Student: The target is an SCP2 sterol-binding domain-containing protein from Spirosoma spitsbergense: MKTKHTVSQAIEHLQSKLSFQTMNQIQTIFGFHFKDINEDYTLDAQNENGRGWLKGSPAMNQLNATIQVTLTSEDFAKLVFGELNPMAGMATGRMWLKGDFKQALKLDRLLKG

The starting design is a 69-residue minibinder: SARELLRELKRRQEELVERYGVEDKPEFKATRHTVRMMEASEGEEDEELEEFYERFYEVAREYLERLVQ

Here is the predicted structure of the unmutated complex.
Amino acid sequence: MKTKHTVSQAIEHLQSKLSFQTMNQIQTIFGFHFKDINEDYTLDAQNENGRGWLKGSPAMNQLNATIQVTLTSEDFAKLVFGELNPMAGMATGRMWLKGDFKQALKLDRLLKG
Amino acid sequence: SARELLRELKRRQEELVERYGVEDKPEFKATRHTVRMMEASEGEEDEELEEFYERFYEVAREYLERLVQ
Repeated sequence: MKTKHTVSQAIEHLQSKLSFQTMNQIQTIFGFHFKDINEDYTLDAQNENGRGWLKGSPAMNQLNATIQVTLTSEDFAKLVFGELNPMAGMATGRMWLKGDFKQALKLDRLLKG
Repeated sequence: SARELLRELKRRQEELVERYGVEDKPEFKATRHTVRMMEASEGEEDEELEEFYERFYEVAREYLERLVQ
């Protein structure tokens, strides 16, 4: 039976895996924009004291993201649960990145946890 | 090297535009956007970044070739 994951389920999954060590492997701030529902989230993984996943854009949370990720909420859930390859997402336009591309490799670290 | 992979992708993109007129196809535009971001992030290369570029190169090349098959 095929099931769909919500963005809330995906964020809860990532938050449950977001350890002190994972934040140290990331050491940056991501912005996420879900274009289909027009909602923003922030991942504050800048250091060991990062706040983790926050509702709202980086600007609304008074944070400066190094990279912004734009995609649908459905595709975000697929990324998190291994149903969408991030390289394919970039190559096909399902995942659109802006900002410092060197930080994009850290998305891999986030997804693998 | 990551720089060589980027040059190869750009060369192929230019060839595809010239020979097949693919510049308005969504997947071509997406790949070109990502290559431009990779170029704009020039700085010190490291092994992890080169591996990431290699992974993208392999996937992007496959999608670019599908545009003309």

Where do they meet?

Tutor: Binder helices 2 and 3 cover a hydrophobic patch that includes target Met87, Met90, Ala91, Leu97, Phe101 and Leu105, bordered by charged residues such as Lys102, Asp108 and Arg109. Residues numbered above 69 always belong to the target. Every structure and effect here is computed, not measured.

Student: Does Ser41→Tyr bind better or worse than the starting design?

Tutor: Neither; predicted binding is about the same. In helix 2, serine touches target Lys102. Tyrosine keeps that contact, reaches Phe101 and hydrogen-bonds to Asp100, while binder Glu44 gains a salt bridge to Lys102. These additions bring no clear benefit, so the starting design remains the current lead.

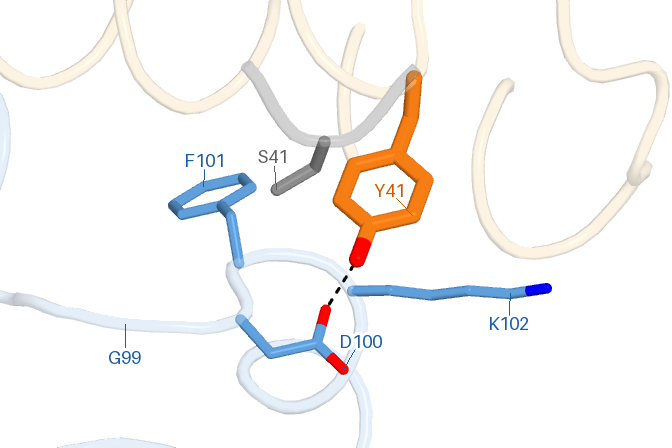
Ser41→Tyr, with the old side chain gray, the new one orange, and target Asp100, Phe101 and Lys102 blue. The close-ups each come from a single predicted structure, whose polar contacts are dashed; the text counts only contacts that most of the models share.

Student: Does Thr31→Lys make the binder less effective?

Tutor: Yes, far less effective in the prediction. Both residues hydrogen-bond from helix 2 to the backbone of target Ala91. Lysine also rests against it, but binder Ala30 loses touch with Thr92. The long side chain may fit poorly so close to the target backbone.

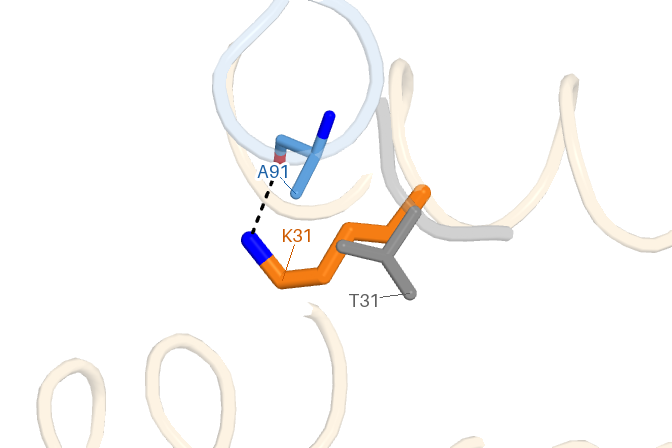
Thr31→Lys beside target Ala91.

Student: Assume Ala30→Met is introduced. Is binding predicted to drop?

Tutor: Yes, sharply. This helix 2 alanine sits against target Thr92, whereas methionine reaches Gly93 and Trp96. Despite new contacts elsewhere, binder Glu27 leaves Thr92 and His33 loses its hydrogen bond to Trp96, suggesting that the bulk disturbs its neighbours.

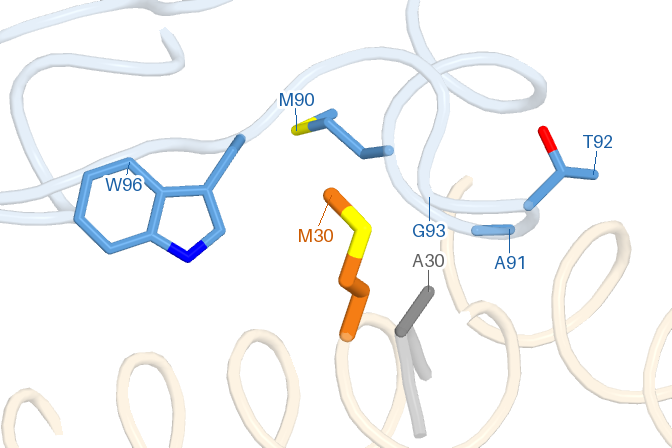
Ala30→Met near target Thr92, Gly93 and Trp96.

Student: Is Arg55→Tyr affinity-enhancing, affinity-reducing or neutral?

Tutor: It is predicted to be strongly affinity-reducing. Arginine, in helix 3, lies against target Met87 and forms a salt bridge with Asp108. Tyrosine keeps only Met87, and binder Glu48 and Phe52 lose some packing. The missing charge pair probably contributes.

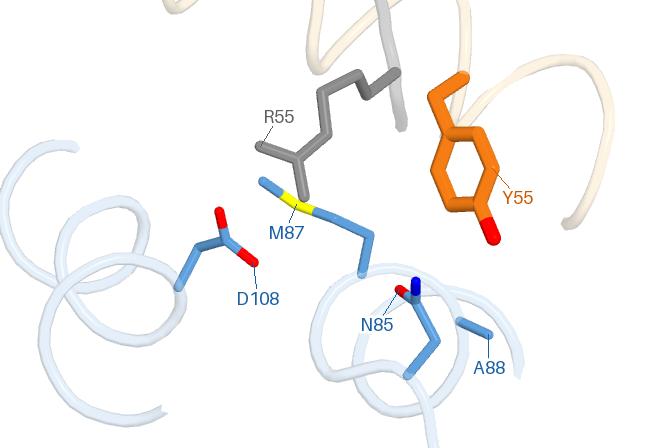
Arg55→Tyr with target Met87 and Asp108.

Student: Should Phe52→Arg be avoided?

Tutor: Yes, modelled binding drops. The helix 3 ring nestles among target Met87, Met90, Phe101, Ala104 and Leu105. Arginine retains only Leu105, adding a hydrogen bond to its backbone and a salt bridge to Asp108, but approaching positive Arg109. Polar links seem a poor substitute for that hydrophobic packing.

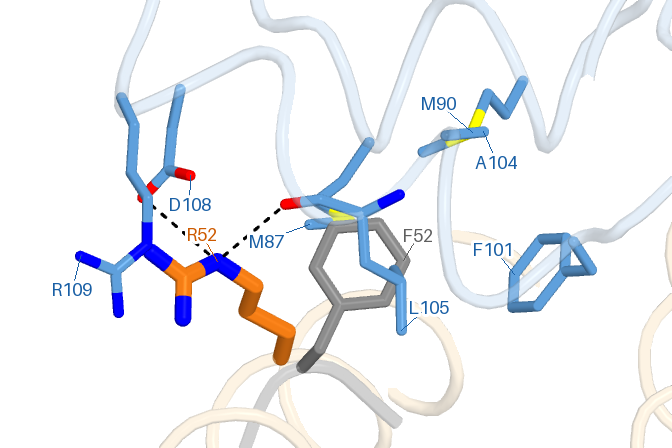
Phe52→Arg amid target Met87, Phe101, Leu105, Asp108 and Arg109.

Student: I'm considering ordering Met37→Leu. Does it bind better or worse than the current lead?

Tutor: Better; predicted binding improves, and this candidate becomes the current lead. Methionine in helix 2 contacts target Leu97, Lys98 and Phe101. Leucine keeps the hydrophobic partners and drops Lys98, while binder Phe52 loses Met90. The contacts alone don't explain the gain, though leucine's lower flexibility may help.

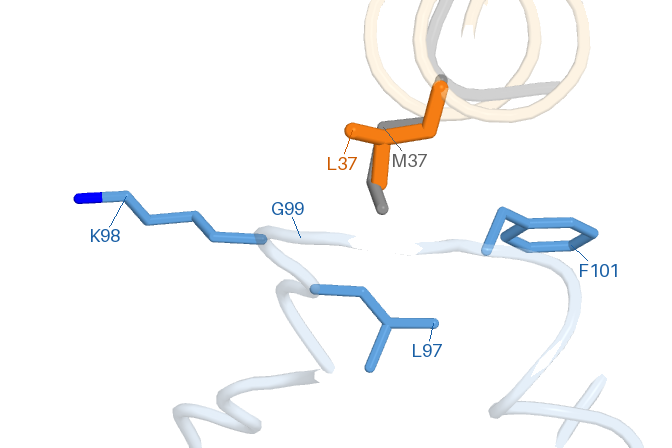
Met37→Leu with target Leu97, Lys98 and Phe101.

Student: Does Leu37→Gln render that design less effective?

Tutor: Yes, it is expected to bind less well. Glutamine keeps target Phe101, trades Leu97 for Lys98 and hydrogen-bonds to the Gly99 backbone, while binder Phe52 loses Phe101. This spot appears to prefer a compact hydrophobic group, and leucine stays.

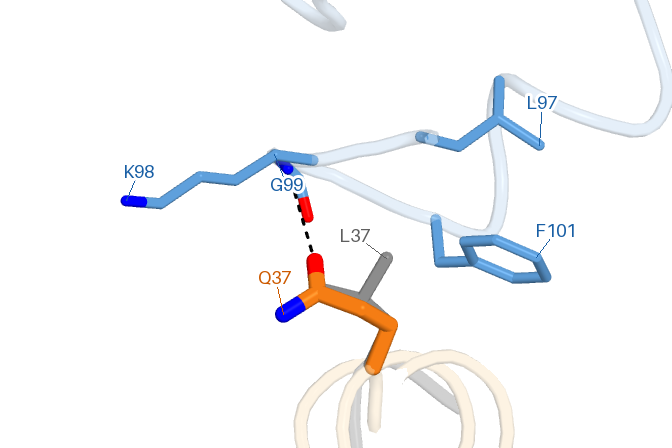
Leu37→Gln alongside target Leu97, Lys98, Gly99 and Phe101.

Student: Suppose Met38→Glu is introduced. Does predicted binding fall?

Tutor: Yes, steeply. Methionine in helix 2 leans on target Phe101. The glutamate candidate cannot be placed reliably on the target, so its contacts are unknown. Burying a charge against an aromatic ring is a plausible cost.

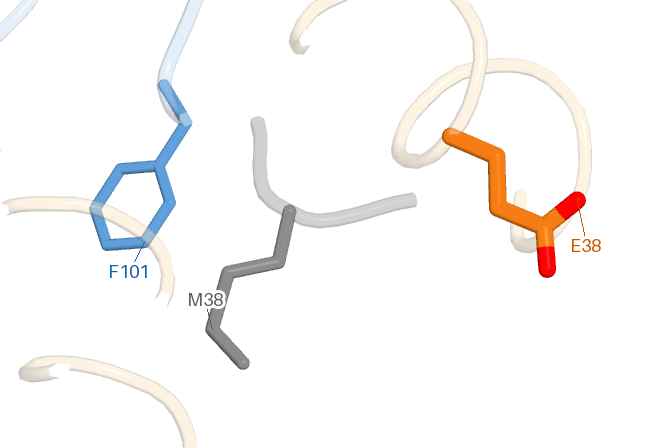
Met38→Glu, overlaid on the earlier design's pose, beside target Phe101.

Student: How would you categorise Pro26→Arg?

Tutor: As affinity-enhancing, by prediction. Proline has no consistent target contact, whereas arginine reaches Thr92 from helix 2. The added contact may help, as might a change in the local backbone. Arg26 joins Leu37 in the current lead.

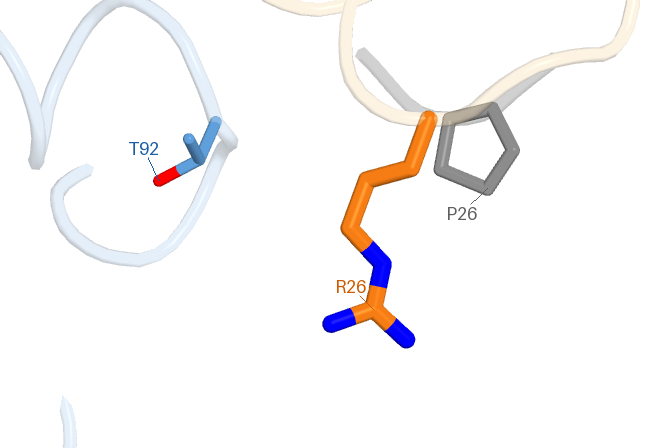
Pro26→Arg near target Thr92.

Student: Is Glu48→Lys a mutation to avoid?

Tutor: Yes, computed binding declines. Glutamate in helix 3 touches target Leu105 and forms a salt bridge with Arg109. Lysine loses both and puts a positive charge near Arg109. Attraction likely turns into repulsion, which binder Phe52 regaining Met90 doesn't offset.

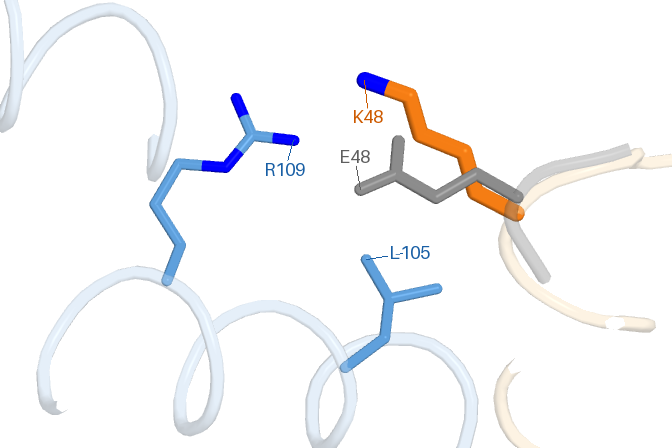
Glu48→Lys with target Leu105 and Arg109.

Student: Would Phe52→Leu bind better or worse than the current lead?

Tutor: Worse, according to the prediction. Leucine meets the same target residues as the ring does in this lead: Met87, Phe101, Ala104, Leu105 and Asp108. Elsewhere, binder Arg26 loses Thr92 and Glu44 pairs with Lys102. The larger, flat ring may simply fill the space better.

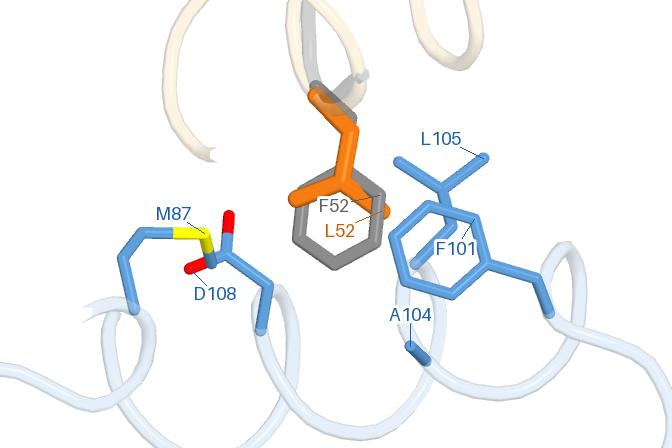
Phe52→Leu among target Met87, Phe101, Ala104, Leu105 and Asp108.

Student: Is the binder less effective with Ser41→Val?

Tutor: Yes, modelled binding weakens. In the current lead, serine hydrogen-bonds to target Asp100 and the Phe101 backbone, and touches Phe101 and Lys102. Valine keeps only the Phe101 packing, and binder Leu49 loses Lys102. Since tyrosine also bonds to Asp100 and is tolerated in the starting design, a hydroxyl may matter more than size.

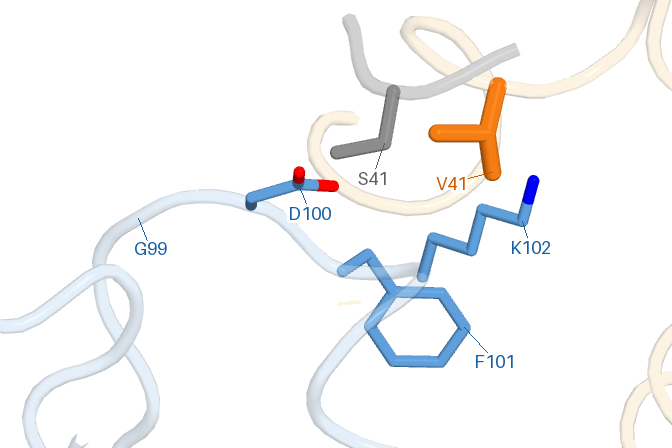
Ser41→Val beside target Asp100, Phe101 and Lys102.

Student: With Val59→Thr, is binding predicted to drop?

Tutor: No, it is predicted to stay level. Both side chains contact target Met87 and Ala88 from helix 3, and their similar branched shapes probably explain the tolerance. The current lead keeps valine.

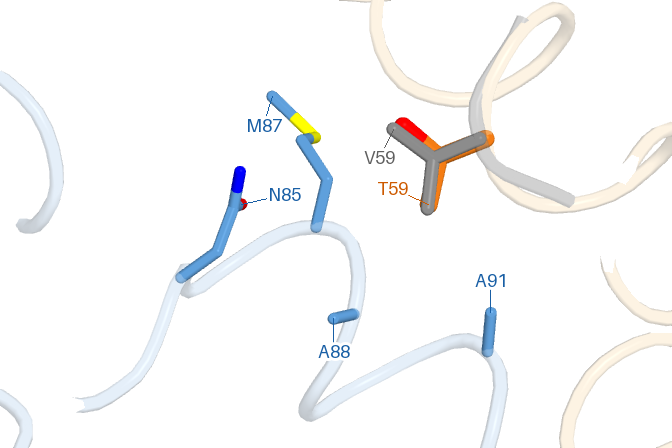
Val59→Thr with target Met87 and Ala88.

Student: Does Thr31→Ser count as enhancing, reducing or neutral?

Tutor: It greatly reduces predicted affinity. Threonine's hydrogen bond to the target Ala91 backbone disappears, serine only grazes Met90 and Ala91, and binder Arg26 loses Thr92. Threonine's methyl group may hold its hydroxyl in position. Together with lysine's result, this suggests a need for a precise shape.

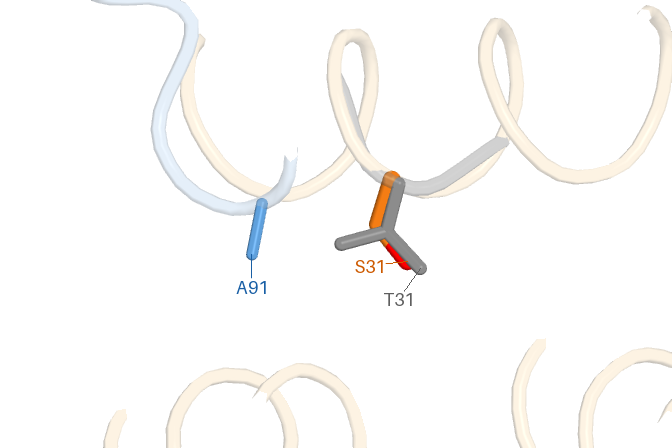
Thr31→Ser next to target Ala91.

Student: Should I steer clear of Phe56→Ile?

Tutor: Yes, expected binding falls a long way. The helix 3 ring covers target Met87, Met90 and Ala91, while isoleucine touches Met87 and Phe101. Other binder residues pick up Met90 and Ala91, but Arg26, Glu27 and Ala30 all lose Thr92. Removing the ring may shift how the binder sits.

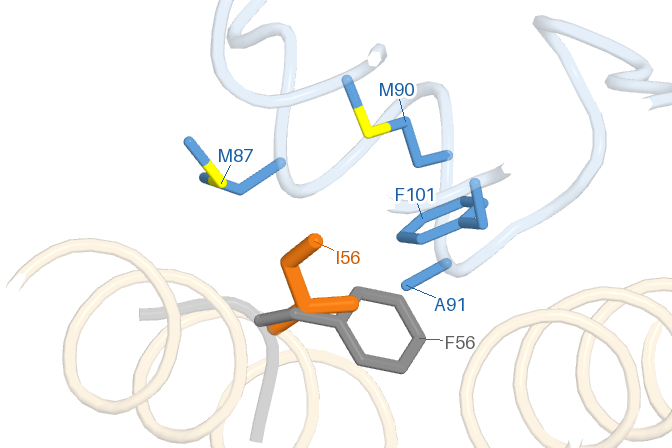
Phe56→Ile amid target Met87, Met90, Ala91 and Phe101.

Student: If I order Arg55→Glu, should I expect better or worse binding?

Tutor: Worse; predicted binding drops. Glutamate keeps target Met87 and removes a positive charge near Lys112, but forfeits the Asp108 salt bridge. Binder Arg26 also loses Thr92. As with tyrosine, the broken bridge is a likely cause.

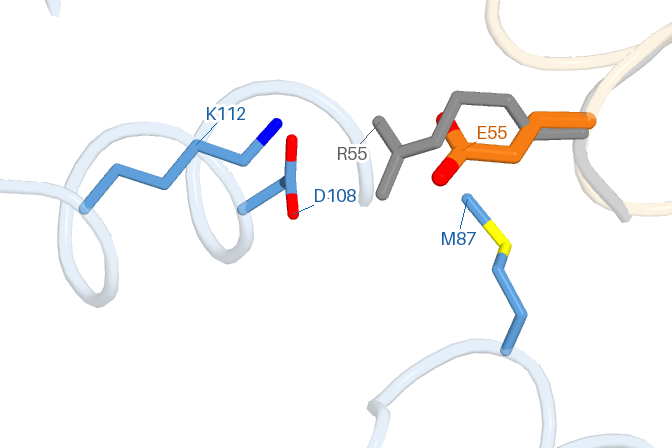
Arg55→Glu with target Met87, Asp108 and Lys112.

Student: Does Arg26→His leave the binder less effective?

Tutor: Yes, much less effective as modelled. Arginine rests against target Thr92. Histidine instead hydrogen-bonds to that residue's backbone and touches Gly93, while binder Glu44 pairs with Lys102. These contacts don't explain so large a loss.

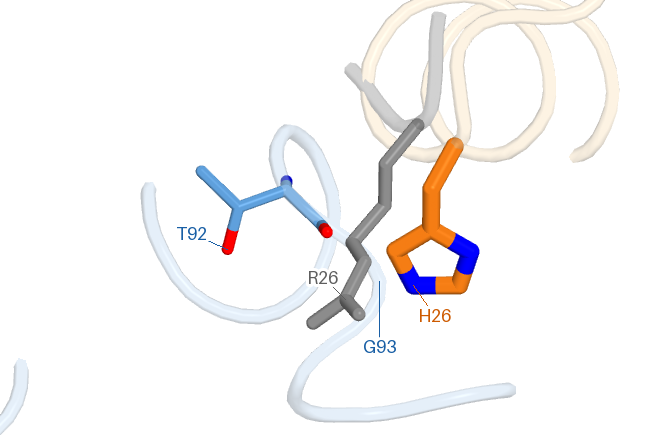
Arg26→His near target Thr92 and Gly93.

Student: Which design comes out best overall?

Tutor: The one carrying Met37→Leu and Pro26→Arg: SARELLRELKRRQEELVERYGVEDKREFKATRHTVRLMEASEGEEDEELEEFYERFYEVAREYLERLVQ

It is predicted to bind far better than the starting design, and its interface is modelled with confidence.

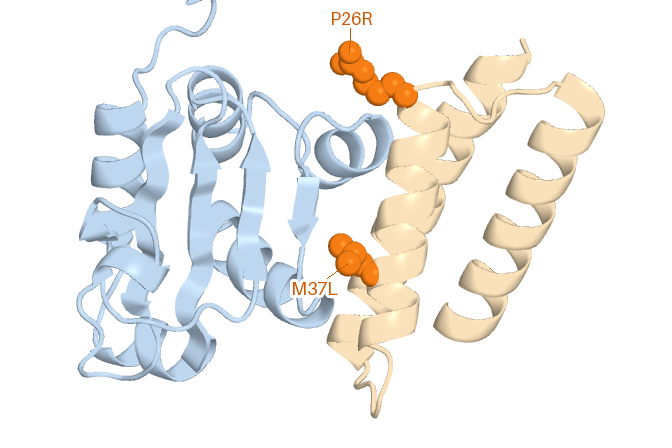
The final complex, with the target pale blue, the binder pale orange, and binder Arg26 and Leu37 side chains as orange spheres.

Student: What does this target want from a binder?

Tutor: The predictions favor a hydrophobic centre. Binder Phe52 and Phe56 lay aromatic rings over the surface around target Met87, while Leu37 and Met38 meet Phe101. At the rim, they favor complementary charges, with binder Glu48 facing Arg109 and Arg55 facing Asp108.

Near target Ala91 and Thr92, they favor arginine at binder position 26, a small alanine at 30 and a hydrogen-bonding threonine at 31. Position 41 appears to suit a hydroxyl-bearing side chain, and 59 accepts valine or threonine.

They argue against putting polar or charged groups in the centre, replacing either ring with a smaller aliphatic group, breaking the rim salt bridges, or placing long side chains at 30 and 31.